The target is a DUF4325 domain-containing protein from Gammaproteobacteria.

Target sequence: MITRLVASLMKTLKIGSEFSKVPRGRYRTDGTASGERFREDFLRKRLSLLSAGEKLQIVIDDDVEGYGSSFLVEGFAGMVKYGYMHANELLSKIEIKIY

Starting antibody Fv, numbered sequentially along each chain: VH: QVQLVESGGGVVQPGRSLRLSCAASGFTSNVYRMHWVRQAPGKGLEWVAVIKLRSGKKYYADSVKGRFTISRDNSKNTLYLQMNSLRAEDTAVYYCARASILSIFVDIYIDIWGQGTMVTVSS VL: DIQMTQSPSTLSASVGDRVTITCRASQSIFDDLAWYQQKPGKAPKLLIYKASTLYSGVPLRFSGSGSGTEFTLTISSLQPDDFATYYCQQNFPPYTFGQGTKVEIK

In silico complex, binder last:
């Protein structure tokens, strides 16, 4: 039980290897590496799997060639813009890692 | 005080090699994407290369692929550009530049430039 | 390859004039665009990023607009310090620059 709980607290989302090496664009209509797709299909899903007090570690530079500005805004700030959570709640649930 | 200082420029013959250095001070360069950008005399800016954070993957403009290598020595906080098989069209001022990637809520952009070092490739 | 084309190549203006510089991309670059100012013998300086966001310390007379393929840099009232060459750049691989617009005193 305790060993499983400690292991579950080490949740990691590697944008480069799990989503895209070239995250770019705002909406799904901009392509498959868009901020909307990342938010809806990856970020929201992974955050919903966290237990109370857990953080999602997001690795931003594992193998990413470049980030588009609209991807970053729509992907992350979109969580607040569309009312999924407050900014303080989002910031308490994620931890940015540079690898 | 944040600063980038390039060195190693000079006059060389075609086909020769030259290594540029860029000393970073006031910040830790391995947590930033670092670029080389060049400007031929009287011409516009041309992107050359980028190295990603930490052990970073490297990307090059087509005009220099296979001839130039960007690298970083984290213990010296220094960026390098190894330039092999130099051609006359490589004649330029070479700038090193920092691209910020400090937060997921801050856009990525080049915010700090060095003053440049001149490379002249001529017979 | 994405091409970035600026217009005009050279612009003559007087102090106090409103100046507009255009940058076009050969395909959509969304808002991944920056504007730089460069004076002779000096390194470029960042003015605008994300197409319209003013960099810290840049005078409010500078503004940027646009998205997709067409972008503008505007100087609302040209000052003596603003005579320089201006470059746009796509802030995404392959990080292509425009060819520059020189703003000269009339």
């Amino acid at each position: 039980m305790i060993t499983r709980l400690v292991a579950s607290l080490m949740k990691t989302l590697k944008i480069g290897s799990e989503f895209s090496k070239v995250p770019r664009g705002r909406y799904r209509t901009d392509g498959t590496a868009s901020g909307e797709r990342f938010r809806e299909d990856f970020l929201r899903k992974r955050l919903s799997l966290l237990s109370a007090g857990e953080k999602l570690q997001i690795v931003i530079d594992d193998d990413v060639e470049g980030y588009g500005s609209s991807f970053l805004v729509e992907g992350f700030a979109g969580m607040v813009k569309y009312g999924y959570m407050h900014a303080n709640e989002l910031l308490s649930k994620i931890e940015i890692k540079i690898y | 005080q944040v600063q980038l200082v390039e060195s190693g420029g000079g006059v060389v013959q075609p086909g020769r090699s030259l290594r540029l250095s860029c000393a970073a001070s006031g910040f830790t360069s391995n947590v930033y994407r670092m670029h080389w950008v060049r400007q031929a005399p009287g011409k516009g800016l041309e992107w050359v290369a980028v190295i990603k954070l930490r052990s970073g993957k490297k990307y090059y403009a087509d005009s220099v692929k296979g001839r130039f290598t960007i690298s970083r020595d984290n213990s010296k906080n220094t960026l390098y550009l190894q330039m092999n098989s130099l051609r006359a069209e490589d004649t330029a001022v070479y700038y090193c530049a920092r691209a910020s990637i400090l937060s997921i809520f801050v856009d990525i952009y080049i915010d700090i430039w060095g003053q440049g070092t001149m490379v002249t490739v001529s017979s | 390859d994405i091409q970035m084309t600026q217009s005009p190549s050279t612009l003559s203006a007087s102090v106090g004039d409103r100046v507009t510089i255009t940058c076009r991309a050969s395909q959509s670059i969304f808002d991944d665009l920056a504007w730089y100012q460069q004076k002779p013998g000096k390194a470029p300086k960042l003015l605008i990023y994300k197409a319209s966001t003013l960099y810290s310390g840049v005078p409010l007379r500078f503004s940027g607009s646009g998205s997709g393929t067409e972008f503008t840099l505007t100087i609302s009232s040209l000052q003596p310090d603003d005579f320089a060459t201006y470059y746009c750049q796509q802030n995404f691989p392959p990080y292509t620059f425009g060819q520059g617009t020189k703003v000269e005193i009339k």

All structures and binding outcomes here are computer predictions, not measurements.

Does heavy I104V + light I29L reduce binding, given that heavy I104 rests against target I96 and light I29 only grazes target R24?

Yes, predicted binding drops sharply, and no reliable bound structure emerges. Valine may be too short to reach target I96, or leucine may reshape light CDR1, but the contacts hardly explain so large a loss. The starting sequence remains the working design.

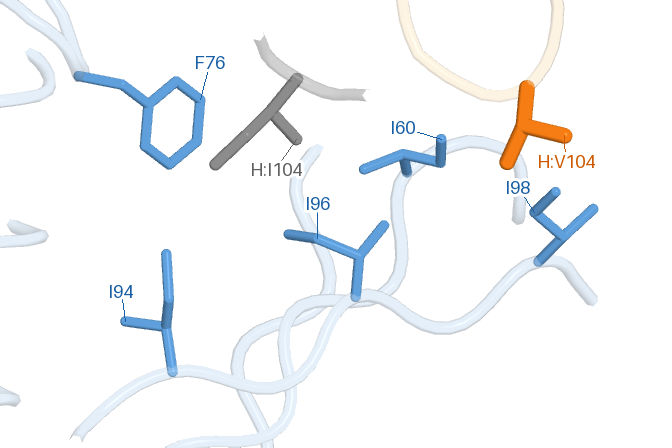
Heavy I104V, overlaid on the earlier pose near target F76, I96 and I98, with the old side chain gray, the new one orange and the target blue. Each close-up shows one of several predicted models, with close polar atoms joined by dashes; only those that persist from model to model count as bonds in the text.

Heavy K52 forms a salt bridge with target D61 and a hydrogen bond to the target V64 backbone, while light D31 hydrogen-bonds to target S70. What is the impact of heavy K52G + light D31E?

Predicted binding strength increases, and both substitutions enter the working design. Light E31 keeps the bond to target S70 and adds a salt bridge with target R26, probably thanks to its extra carbon of reach. Glycine gives up the lysine's bonds, and heavy K57 loses its salt bridge with target D63, but the backbones of heavy R54 and S55 now bond to target D61. Either substitution could account for the gain.

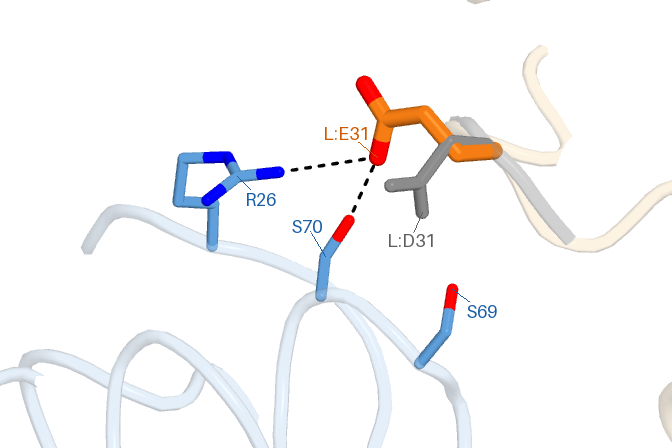
Light D31E with target R26, S69 and S70.

Heavy D107 has no lasting contact with the target, whereas light F30 lies against target R24, G25 and D30. Is binding lower or higher after heavy D107E + light F30N?

Much lower, by prediction, with no dependable placement on the target. A small, polar asparagine probably cannot replace the flat ring in light CDR1, although the heavy substitution may contribute.

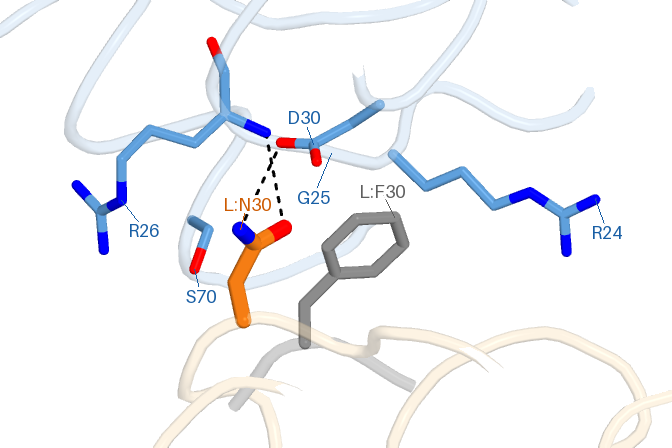
Light F30N with target R24, G25 and D30.

What happens if we go with light S28G + light F30M, where S28 just brushes target R24 and F30 covers target R24, G25 and D30?

Modelled binding gets far weaker, and the complex becomes uncertain. Methionine is hydrophobic but flexible, so greasiness alone may not suffice here. Glycine could also loosen the loop.

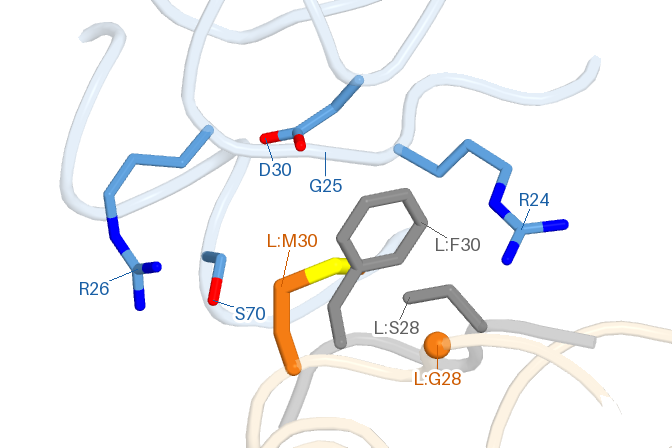
Light S28G + light F30M with target R24, G25 and D30.

Beside light F30 and its patch on target R24, G25 and D30, light E31 bonds to target R26 and S70. Does light F30R + light E31G favour or disfavour binding?

It strongly disfavours predicted binding, leaving no credible pose. The pair removes both the ring and the carboxylate, and brings a positive charge near two target arginines. Any of these could be costly.

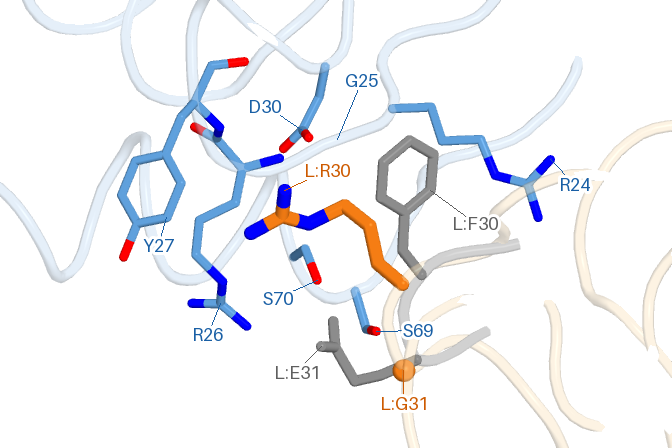
Light F30R + light E31G, overlaid on the earlier pose near target R24, R26, D30 and S70.

Light D32 forms a salt bridge with target R24, touches target G68 and hydrogen-bonds to target S69. Light P93, in CDR3, sits against target E65 and G66. What outcome is expected from light D32L + light P93H?

Binding is likely much impaired relative to the working design, and no convincing complex forms. Leucine can make none of the aspartate's polar bonds, while histidine lacks proline's compact, backbone-stiffening ring. Their effects cannot be separated.

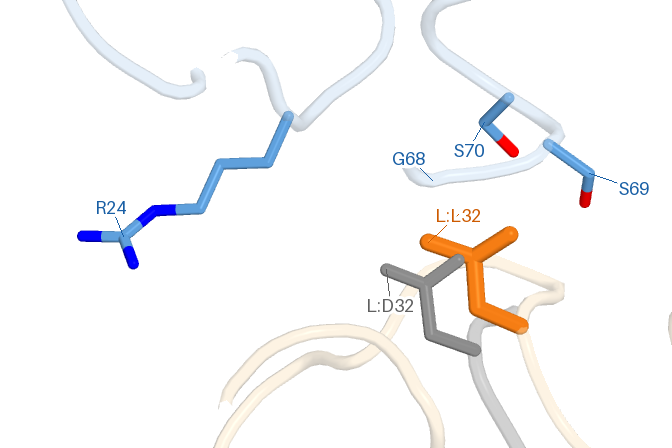
Light D32L with target R24, G68 and S69.

Heavy G52 scarcely meets target D61, while light F92 nestles among target V22, P23, R24, G66, Y67 and G68. Does heavy G52V + light F92M reduce binding?

Yes, the model predicts a reduction. Light M92 keeps most of those neighbours but loses target P23 and G68, suggesting that a ring fills the site better. Heavy V52 leans on target D61, yet heavy R54 loses its backbone bond to that residue, and heavy V31 and R54 both leave target I98.

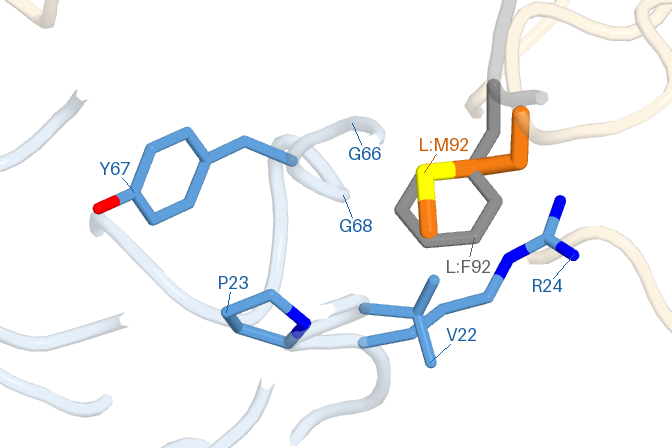
Light F92M with target V22, P23, R24 and G66 to G68.

Heavy R54 bonds through its backbone to target D61 and lies along target I98 and Y99. Light F30 covers target R24, G25 and D30. How does heavy R54F + light F30E affect binding strength?

Computed binding strength decreases steeply, with no trustworthy pose. Glutamate might pair with target R24, but it sacrifices the ring and brings negative charge near target D30. A rigid phenylalanine may also fit heavy CDR2 poorly.

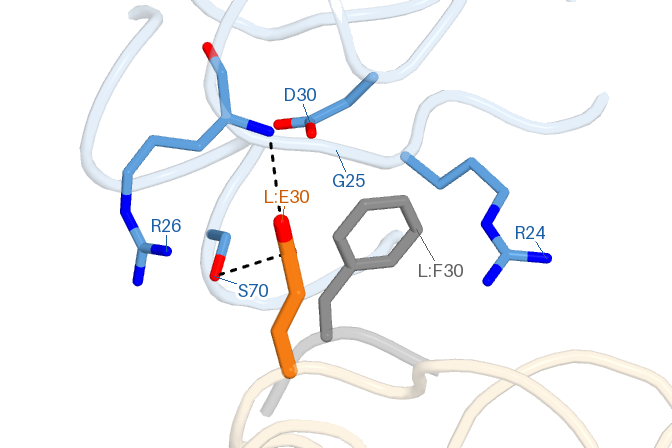
Light F30E with target R24, G25 and D30.

Heavy Y59 hydrogen-bonds to target D63 and rests on target E65, while heavy D107 has no steady partner. Is binding lower or higher after heavy Y59W + heavy D107I?

Higher, in the model, so both join the working design. Tryptophan gives up the hydrogen bond but spreads across target V64 and E65, and isoleucine lightly touches target L72. The broader ring, or the removal of an unpaired charge near a hydrophobic residue, may outweigh the losses, which include two contacts with target I98 and the heavy S55 bond to target D61.

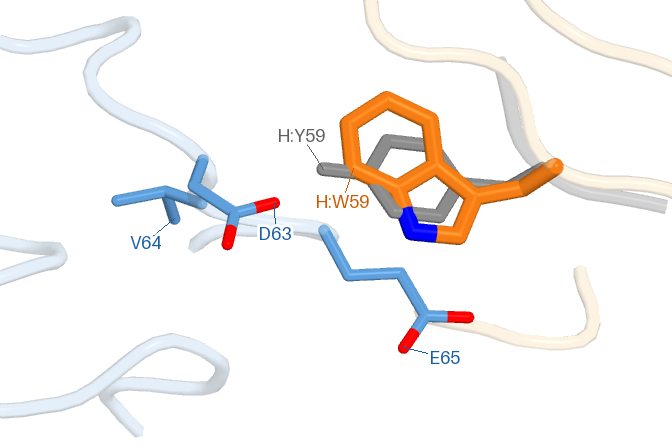
Heavy Y59W with target D63, V64 and E65.

With heavy W59 lying on target V64 and E65, and light P93 on target E65 and G66, what happens if we go with heavy W59V + light P93N?

Predicted binding gets much weaker, and the antibody finds no well-defined position. Both substitutions remove a ring from the same target loop. Valine probably covers too little of it, and asparagine may leave light CDR3 too flexible.

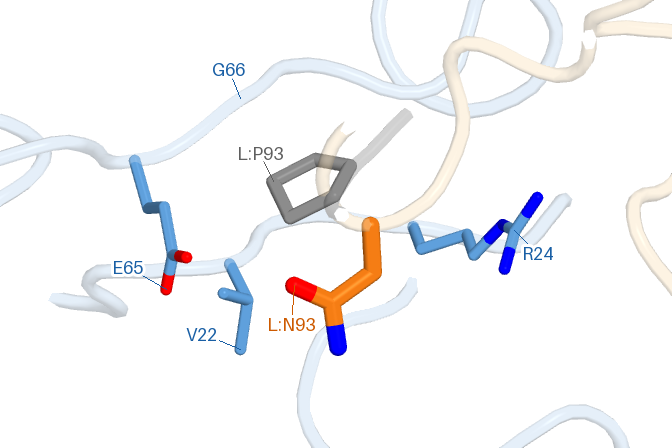
Light P93N, overlaid on the earlier pose near target E65 and G66.

Light F30 meets target R24, G25 and D30, and light P93 meets target E65 and G66. Does light F30I + light P93Y favour or disfavour binding?

The prediction disfavours it heavily, and the bound arrangement is unresolved. Branched isoleucine offers no flat face, and tyrosine may be too bulky for the proline's place.

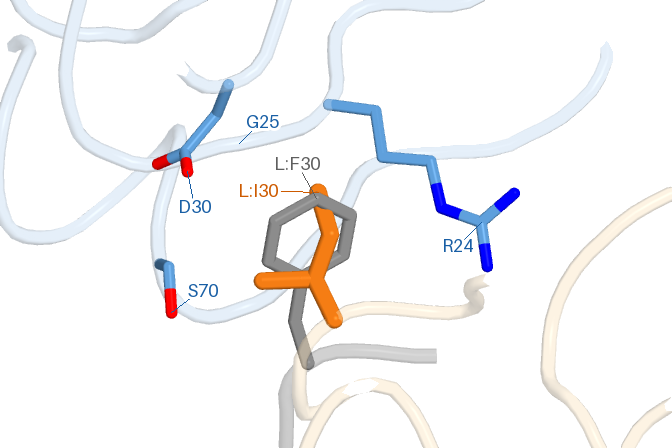
Light F30I with target R24, G25 and D30.

What is expected from light F30Y + light P93K, which replaces the same rings on target R24, G25 and D30 and on target E65 and G66?

Binding is likely far below that of the working design, again without a reliable pose. Tyrosine keeps the aromatic ring and lysine could complement target E65, so simple chemistry does not explain this well. The added hydroxyl may not fit, or losing proline may be damaging enough alone.

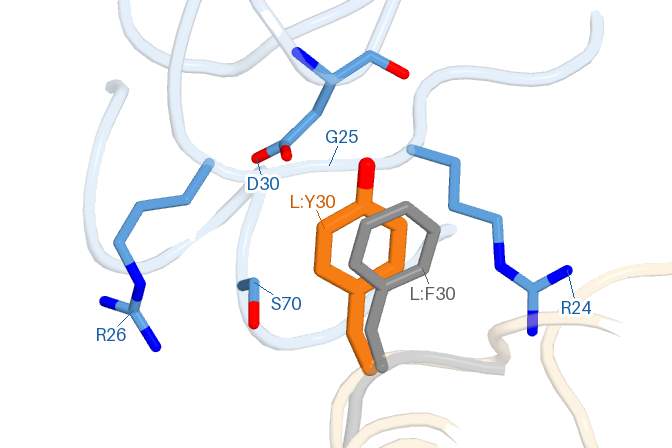
Light F30Y, overlaid on the earlier pose near target R24, G25 and D30.

Does heavy G52K + light K50Y reduce binding, given that heavy G52 only skims target D61 and light K50 touches target S69?

No, it increases predicted binding, and both are carried into the working design. Light Y50 extends over target S69, S70 and V73, a helical surface that plausibly suits a broad ring. The restored heavy K52 now hydrogen-bonds to the backbone of target D62 and V64 and touches target Y99. Heavy Y32 and V106 gain contact with target I98, while heavy L53 leaves target D61. Both removing and restoring this lysine accompany gains, so its value may depend on its surroundings, or the light substitutions may drive both results.

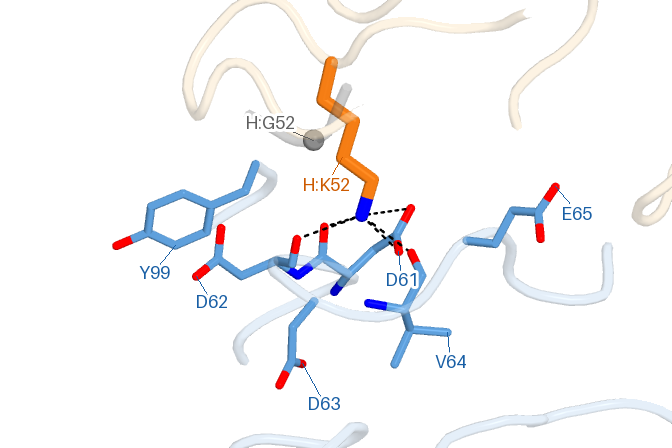
Heavy G52K with target D61, D62, V64 and Y99.

Heavy S55 is at the fringe of target D62, and light Y50 spans target S69, S70 and V73. What is the impact of heavy S55D + light Y50K?

Modelled binding strength decreases. The lysine touches only target S69, heavy D55 holds no stable contact, and heavy F105 leaves target F76. Salt bridges return from heavy K57 to target D63 and from light D32 to target R24, but evidently do not compensate. Reduced helix coverage is a plausible cause, as is placing aspartate near the acidic target loop.

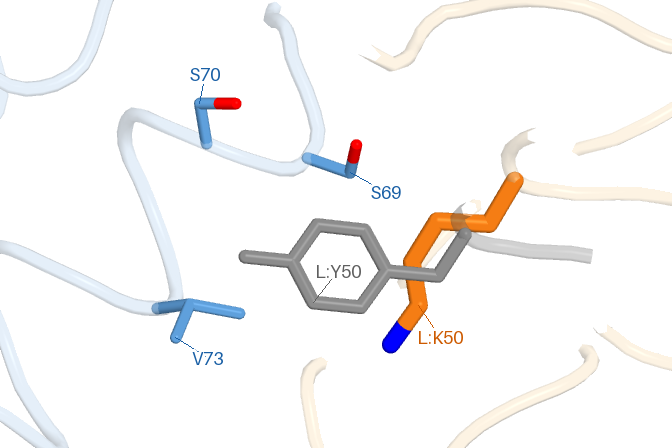
Light Y50K with target S69, S70 and V73.

Heavy R54 hydrogen-bonds to the backbone of target I98, and heavy Y109 both touches and hydrogen-bonds to target S69. Is binding lower or higher after heavy R54Y + heavy Y109W?

It is predicted to be far lower. Heavy W109 still bonds to target S69 but packs less closely. Heavy Y54 rests on target Y99 without the bond to target I98, while heavy K52 loses its bond to target V64 and heavy V106 leaves target I98. The arginine may help hold this region in place.

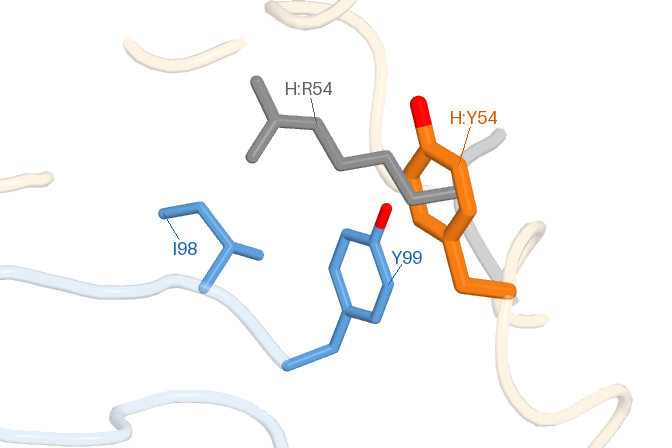
Heavy R54Y with target I98 and Y99.

What happens if we go with heavy R54Y + heavy S55D, where R54 bonds to the target I98 backbone and S55 grazes target D62?

Computed binding gets far weaker. Heavy D55 remains at the edge of target D62, heavy Y54 again settles on target Y99, and the same neighbouring contacts disappear. This repetition points toward the loss of arginine, without isolating it. The pair also makes heavy CDR2 more negative beside an acidic loop.

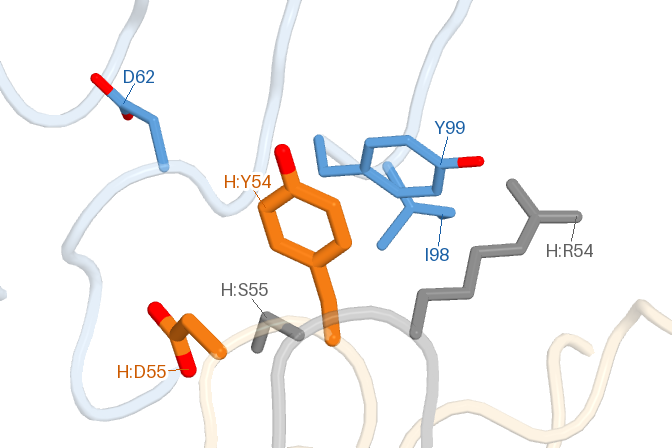
Heavy R54Y + heavy S55D with target D62, I98 and Y99.

The best design overall carries heavy Y59W + heavy D107I + light D31E + light K50Y, with heavy position 52 back to lysine. It is predicted to bind far better than the start, with a confidently modelled interface.

Its sequence: VH: QVQLVESGGGVVQPGRSLRLSCAASGFTSNVYRMHWVRQAPGKGLEWVAVIKLRSGKKWYADSVKGRFTISRDNSKNTLYLQMNSLRAEDTAVYYCARASILSIFVIIYIDIWGQGTMVTVSS VL: DIQMTQSPSTLSASVGDRVTITCRASQSIFEDLAWYQQKPGKAPKLLIYYASTLYSGVPLRFSGSGSGTEFTLTISSLQPDDFATYYCQQNFPPYTFGQGTKVEIK

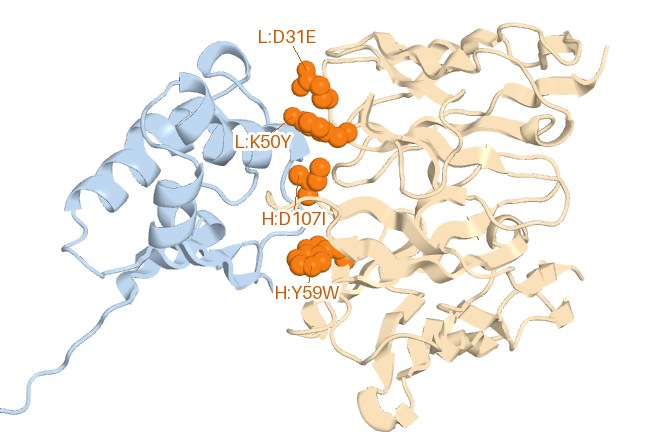
The final complex, with the target pale blue, the antibody pale orange and side chains that differ from the start as orange spheres.

What does this target want from a binder? Since every substitution comes paired, individual preferences are inferences. Around target R24 and R26, the predictions favour phenylalanine at light 30 and 92 and a far-reaching glutamate at light 31. Light D32 supplies hydrogen bonds to target S69 and S70, while light P93 and a broad ring at heavy 59 cover target V64 to G66.

On the target helix, they favour tyrosine at light 50 and hydrophobic side chains in heavy CDR3: heavy I107 meets target S69 and L72, and heavy F105 meets target V73, F76 and A77. Heavy I101, V106 and I108 gather on target I98. Heavy K52 and R54 suit the target backbone near D62, V64 and I98, though glycine is also tolerated at heavy 52.

The predictions argue against replacing light F30 or P93, even with similar residues, against stripping the acids from light 31 and 32, and against aromatics at heavy 54 or aspartate at heavy 55. Extra salt bridges do not appear to make up for lost packing and backbone bonds.